Biochemist: The target is a response regulator from Cyanophyceae: MATHKILVIDDSKVIRMRVKDMLPAGNFEVLEAKDGIEGLNFIRQEHPNLIMLDFLLPKMSGWEVFQQIQTSSDLQKIPLVLMSGRKEEVTEKITEPFEYFAFVEKPFEKKELMARILGIGTSEGHPHLESDTSPF

The starting nanobody, numbered sequentially, is: QVQLQESGGGLVQAGGSLRLSCAASGRTLSEYNVAWFRQTPGKEREFVAAILRFGFMTLYADSVKGRLTISRGNAKNTVSLQMNVLKPDDTAVYYCAAFRYAGGKLTGYWGQGTQVTVSS

Structural biologist: All structures and outcomes here come from computation, not laboratory measurement.

Biochemist: What do A50M and L52E do in the nanobody's CDR2?

Structural biologist: Ala50 grazes target Leu118, and Leu52 rests on target Ile117. The result is a large predicted loss, with no reliable pose. Extra bulk or charge may suit this hydrophobic patch poorly.

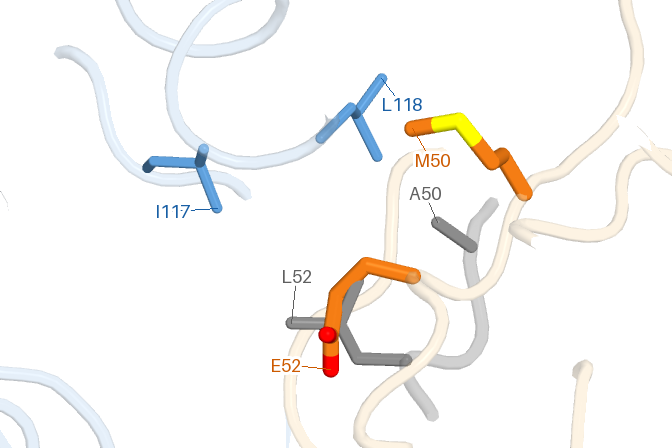
A50M and L52E near target Ile117 and Leu118, with old side chains gray, new ones orange and target residues blue. The close-ups each come from a single predicted structure, whose polar contacts are dashed; only those that persist from model to model count as bonds in the text.

Biochemist: And M57I with G108T?

Structural biologist: Met57 in CDR2 touches target His4, Ile6 and Phe28; Gly108 in CDR3 has no steady partner. This candidate ranks better and becomes the template for subsequent swaps. Ile57 meets target Ile6 and Asn49, Thr108 stays free, and binder Phe56 gains a backbone hydrogen bond to target Asn27. Branched isoleucine may steady that stretch.

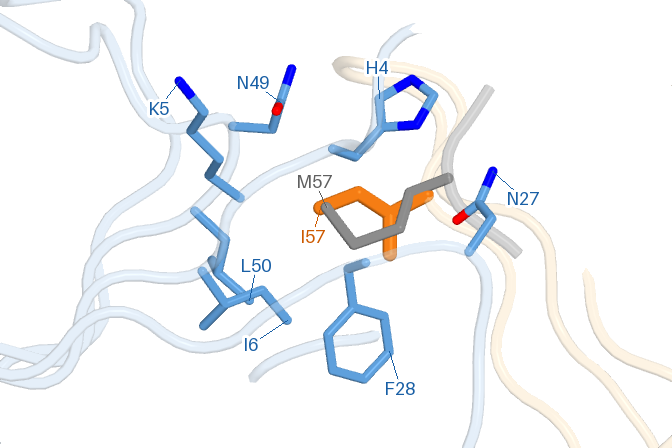
M57I near target Ile6, Phe28 and Asn49.

Biochemist: What about T28Y and F99W?

Structural biologist: Thr28 in CDR1 makes no lasting contact, while Phe99 in CDR3 covers target Leu118. The modelled interaction gets much weaker. Trp99 adds contacts, including target Pro135 and Phe136, but binder Asn33 and Leu106 lose packing, so its bulk may disturb its neighbours.

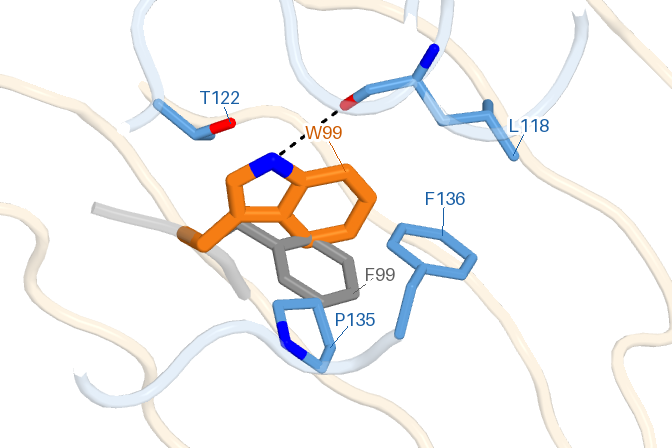
F99W overlaid near target Leu118, Pro135 and Phe136.

Biochemist: Suppose I57M comes with F99M?

Structural biologist: Ile57 touches target Ile6 and Asn49, and Phe99 target Leu118. Predicted binding is essentially unchanged, so the template stays. Both methionines keep those partners and add others, perhaps offset by packing lost at binder Leu52 and Leu106.

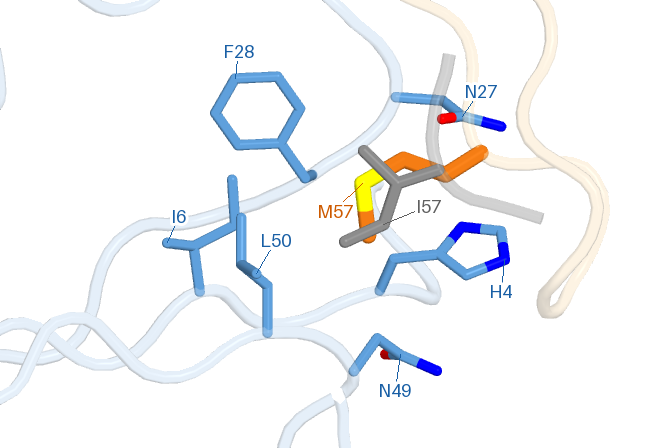
I57M near target His4, Ile6 and Phe28.

Biochemist: How do A50N and F99R fare?

Structural biologist: Both original residues border target Leu118. The candidate ranks far worse and has no dependable pose. Surrounding a leucine with polar groups is probably costly.

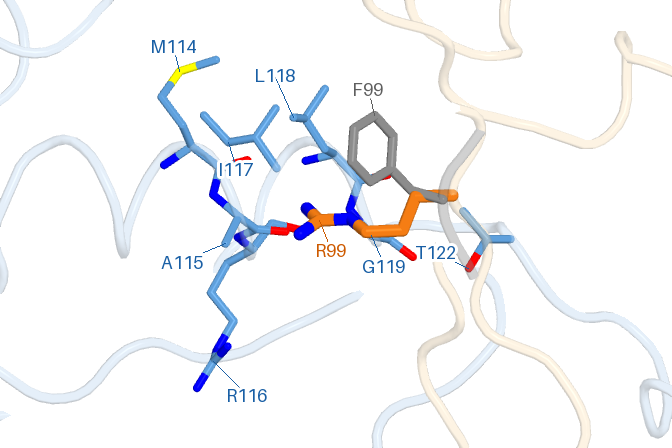
F99R on the template's pose, near target Leu118.

Biochemist: What of G26A and N33I in CDR1?

Structural biologist: Binder Gly26 has no steady contact, but Asn33 hydrogen-bonds to the target backbone at Ile117, Leu118 and Ile120. Predicted binding is sharply reduced, and the pose is uncertain. Isoleucine's side chain cannot make those bonds, a likely cause.

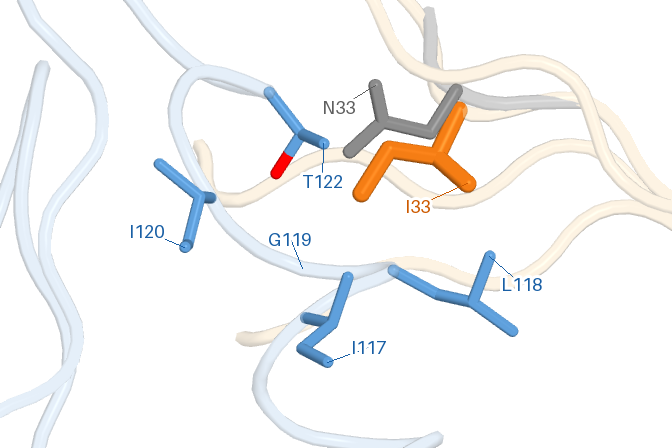
N33I on the template's pose, near target Ile117, Leu118 and Ile120.

Biochemist: And A50D, I57F and L59P together?

Structural biologist: In CDR2, Ala50 grazes target Leu118, Ile57 meets target Ile6 and Asn49, and Leu59 lies against target Pro24 and Phe28. The combination is predicted to be strongly deleterious, leaving no trustworthy pose. Buried charge, crowding or a backbone distorted by proline could each be responsible.

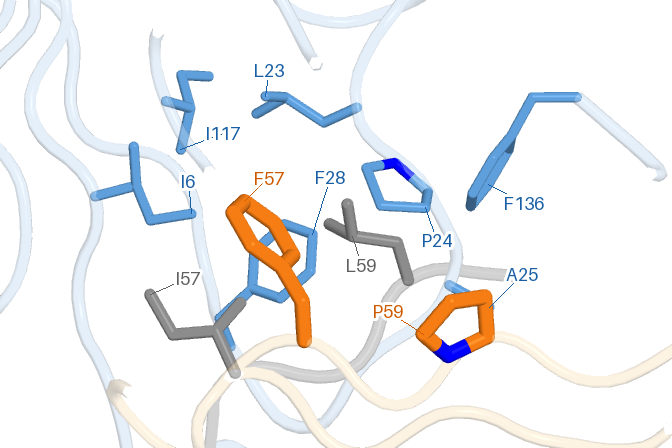
I57F and L59P near target Ile6, Pro24 and Phe28.

Biochemist: What happens with L59Y and R100K?

Structural biologist: Leu59 touches target Pro24 and Phe28; Arg100 in CDR3 contacts target Pro127 and bonds to the backbone of target Gly125. There is a large predicted loss, although Tyr59 also reaches target Ile6, Met114 and Ile117. Lys100 touches only target Glu124. Burying the hydroxyl or losing arginine's bond might outweigh the added packing.

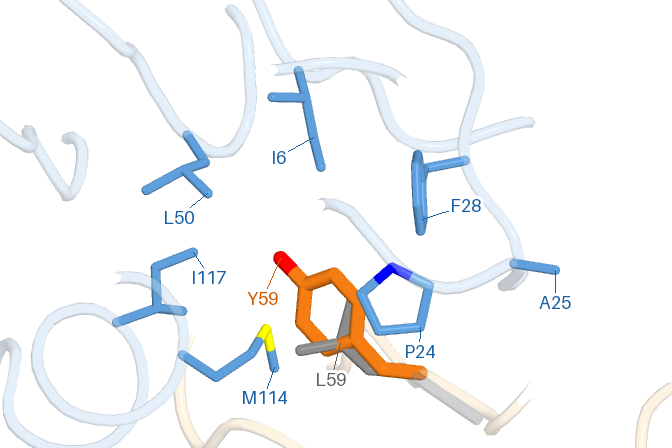
L59Y near target Ile6, Phe28, Met114 and Ile117.

Biochemist: How about L52E with L106Y?

Structural biologist: Leu52 and CDR3's Leu106 rest on the target helix, at Ile117 and Ala115 respectively. The modelled interaction gets far weaker. The nanobody sits differently, with Glu52 against target Leu118 and Tyr106 against target Gly119 and Glu130. Both candidates carrying Glu52 suggest that charge is unwelcome there, though neither isolates it.

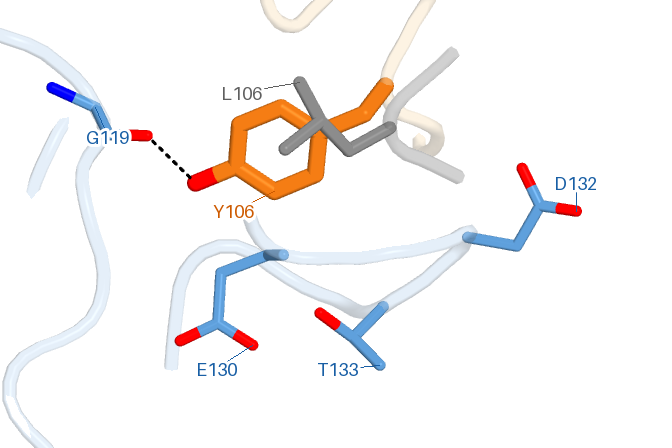
L106Y overlaid near target Gly119 and Glu130.

Biochemist: And F54V plus A102L?

Structural biologist: Phe54 in CDR2 covers target Pro79, Tyr100, Ile120 and Gly121; Ala102 in CDR3 has no steady partner. This is a predicted gain, and both swaps enter the template. Val54 keeps only target Pro79 and Tyr100, Leu102 stays free, and binder Glu44 loses its salt bridge to target Lys111. The contacts don't explain the improvement.

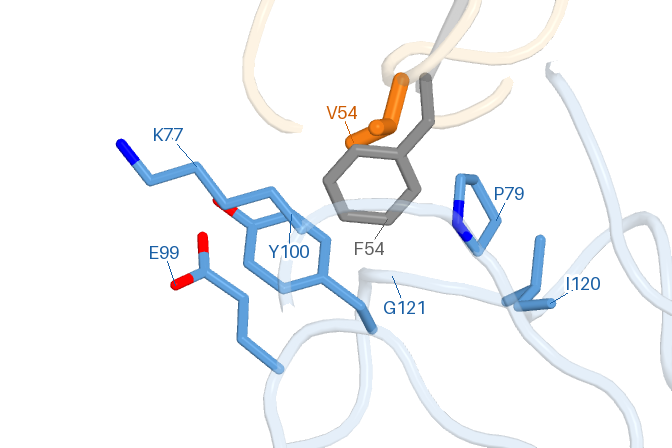
F54V near target Pro79 and Tyr100.

Biochemist: What do F56K and I57R do?

Structural biologist: Phe56 bonds through its backbone to target Asn27, and Ile57 now touches target Ile6, Phe28 and Asn49. The candidate ranks much worse, without a credible pose. Adjacent positive charges probably fit badly on this largely hydrophobic surface.

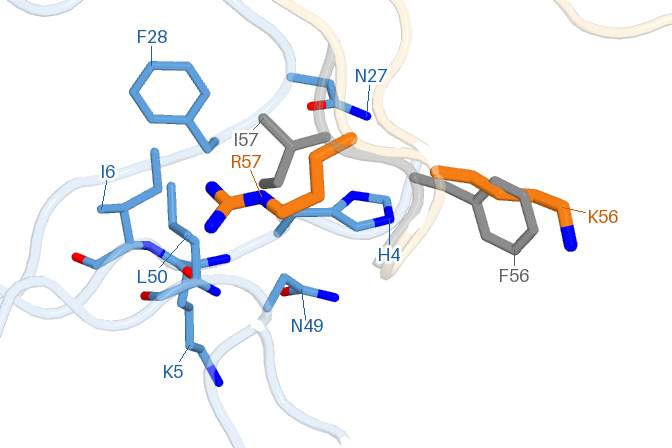
F56K and I57R on the template's pose, near target Ile6, Asn27 and Phe28.

Biochemist: What about I57L and T58S?

Structural biologist: Ile57 has those same partners, and Thr58 hydrogen-bonds extensively with target Asn27. The pair is predicted to be neutral and isn't kept. Leu57 meets target His4, Ile6, Asn49 and Leu50, while Ser58 only brushes the target. Binder Glu44 regains its salt bridge, possibly compensating.

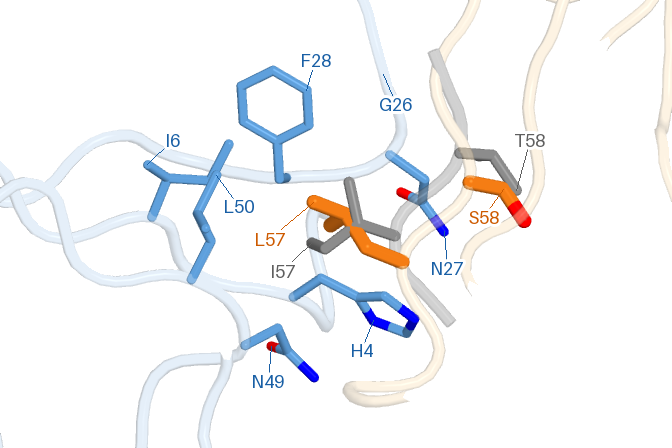
I57L and T58S near target Ile6, Asn27 and Leu50.

Biochemist: And R53H with I57A?

Structural biologist: Arg53 in CDR2 forms a salt bridge with target Glu99 and bonds to target Gly121's backbone; Ile57 covers target Ile6, Phe28 and Asn49. Predicted binding is greatly reduced. His53 keeps the hydrogen bond but not the bridge, and Ala57 reaches only target Asn49. Either loss could matter.

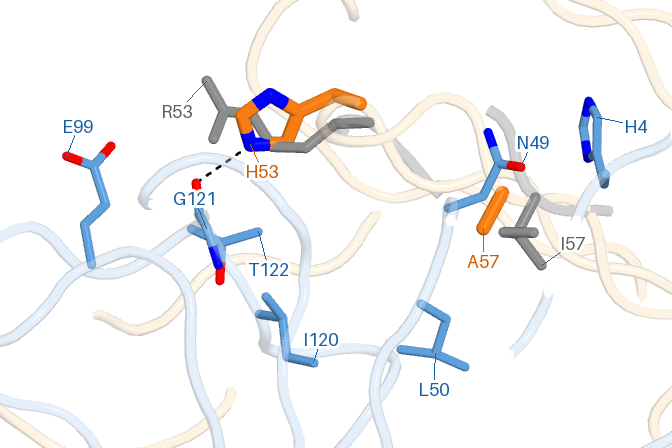
R53H and I57A near target Asn49, Glu99 and Gly121.

Biochemist: How do V54G and L106P compare?

Structural biologist: Val54 touches target Pro79 and Tyr100, and Leu106 target Ala115. This candidate ranks worse. The pose shifts, Gly54 has no steady contact, and Pro106 moves to target Gly121. The swaps may remove two hydrophobic supports.

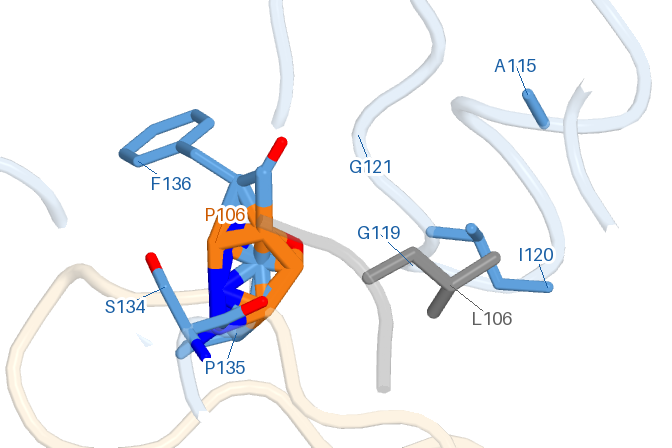
L106P near target Ala115 and Gly121.

Biochemist: What of F56G and F99I?

Structural biologist: Phe56 engages target Asn27 only through backbone, while Phe99 lies on target Leu118 and Pro135. The modelled interaction gets stronger, so both swaps are carried forward. The new residues preserve those contacts, and binder Arg53 and Ile57 gain packing. Neither ring seems necessary, and smaller residues may let the loops settle closer.

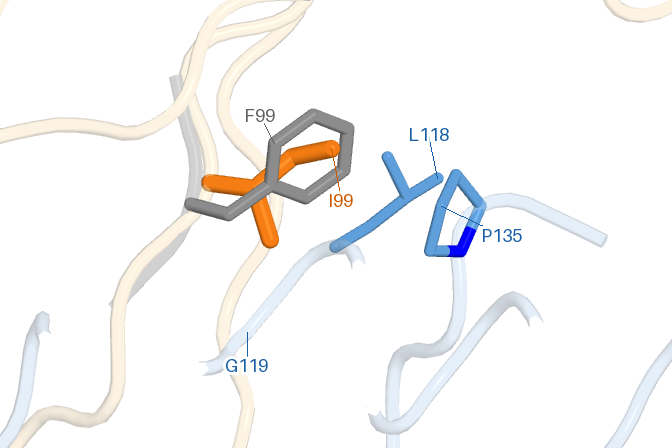
F99I near target Leu118 and Pro135.

Biochemist: And R100V with L102E?

Structural biologist: Arg100 now touches target Thr122 and bonds to its backbone; Leu102 has no steady partner. Predicted binding is reduced. Val100 keeps the packing but loses the bond, a plausible cause, although the unengaged Glu102 might also be repelled by the target's acidic tail.

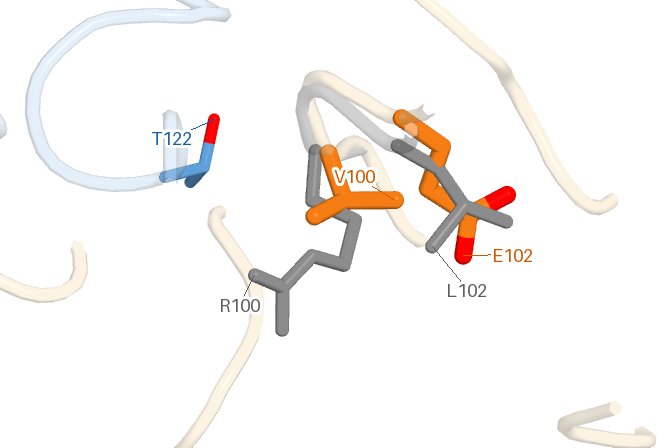
R100V and L102E, with target Thr122.

Biochemist: What about L59F, Y101V and G103D?

Structural biologist: Leu59 touches target Pro24 and Phe28. In CDR3, Tyr101 lies against target Gly119, Ser123 and His128, and Gly103 is free. The set is predicted to be beneficial and joins the template. Phe59 adds target Ile6, Met114 and Ile117, Val101 trades target His128 for Leu129, and Asp103 stays free. Phenylalanine reaches the same hydrophobic residues as tyrosine did, perhaps without the cost of a buried hydroxyl, but the accompanying swaps differ.

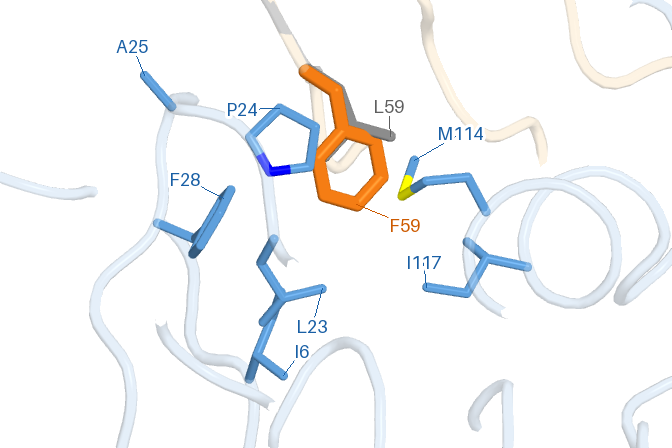
L59F near target Ile6, Phe28, Met114 and Ile117.

Biochemist: And R53V, V54Y and I99K?

Structural biologist: Arg53 pairs with target Glu99, Val54 touches target Pro79 and Tyr100, and binder Ile99 meets target Leu118 and Pro135. A large predicted loss follows. Val53 loses the salt bridge, Tyr54 adds target Gly121, and Lys99 retains only target Leu118. The missing bridge and a charge beside leucine are both plausible causes.

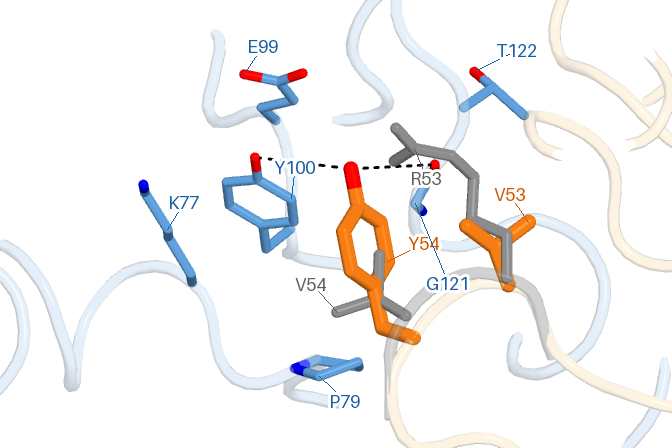
R53V and V54Y near target Pro79, Glu99 and Tyr100.

Biochemist: Which design comes out best?

Structural biologist: The one carrying F54V, F56G, M57I, L59F, F99I, Y101V, A102L, G103D and G108T. It ranks far better than the start, with a confidently predicted interface: QVQLQESGGGLVQAGGSLRLSCAASGRTLSEYNVAWFRQTPGKEREFVAAILRVGGITFYADSVKGRLTISRGNAKNTVSLQMNVLKPDDTAVYYCAAIRVLDGKLTTYWGQGTQVTVSS

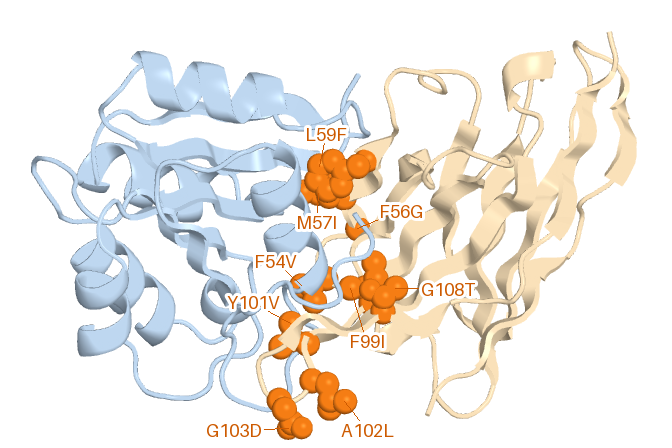
The final complex, with the target pale blue, the binder pale orange and changed side chains as orange spheres.

Biochemist: So what does this target want from a binder?

Structural biologist: Swaps came in groups, so individual preferences are inferences. The predictions favor hydrophobic packing from CDR2: leucine at 52 on target Ile117, valine at 54 on target Pro79 and Tyr100, a sizeable aliphatic residue at 57 on target Ile6, and phenylalanine at 59 among target Phe28, Met114 and Ile117. In CDR3, they favor isoleucine at 99 on target Leu118 and leucine at 106 on target Ala115, with valine sufficient at 101.

They also favor keeping the binder's polar contacts: Asn33 to the target backbone, Arg53 to target Glu99, and Arg100 near target Thr122 and Glu124. They disfavor charge at binder positions 50, 52, 57 and 99, tryptophan at 99, proline at 59 or 106, and trimming 54 to glycine or 57 to alanine.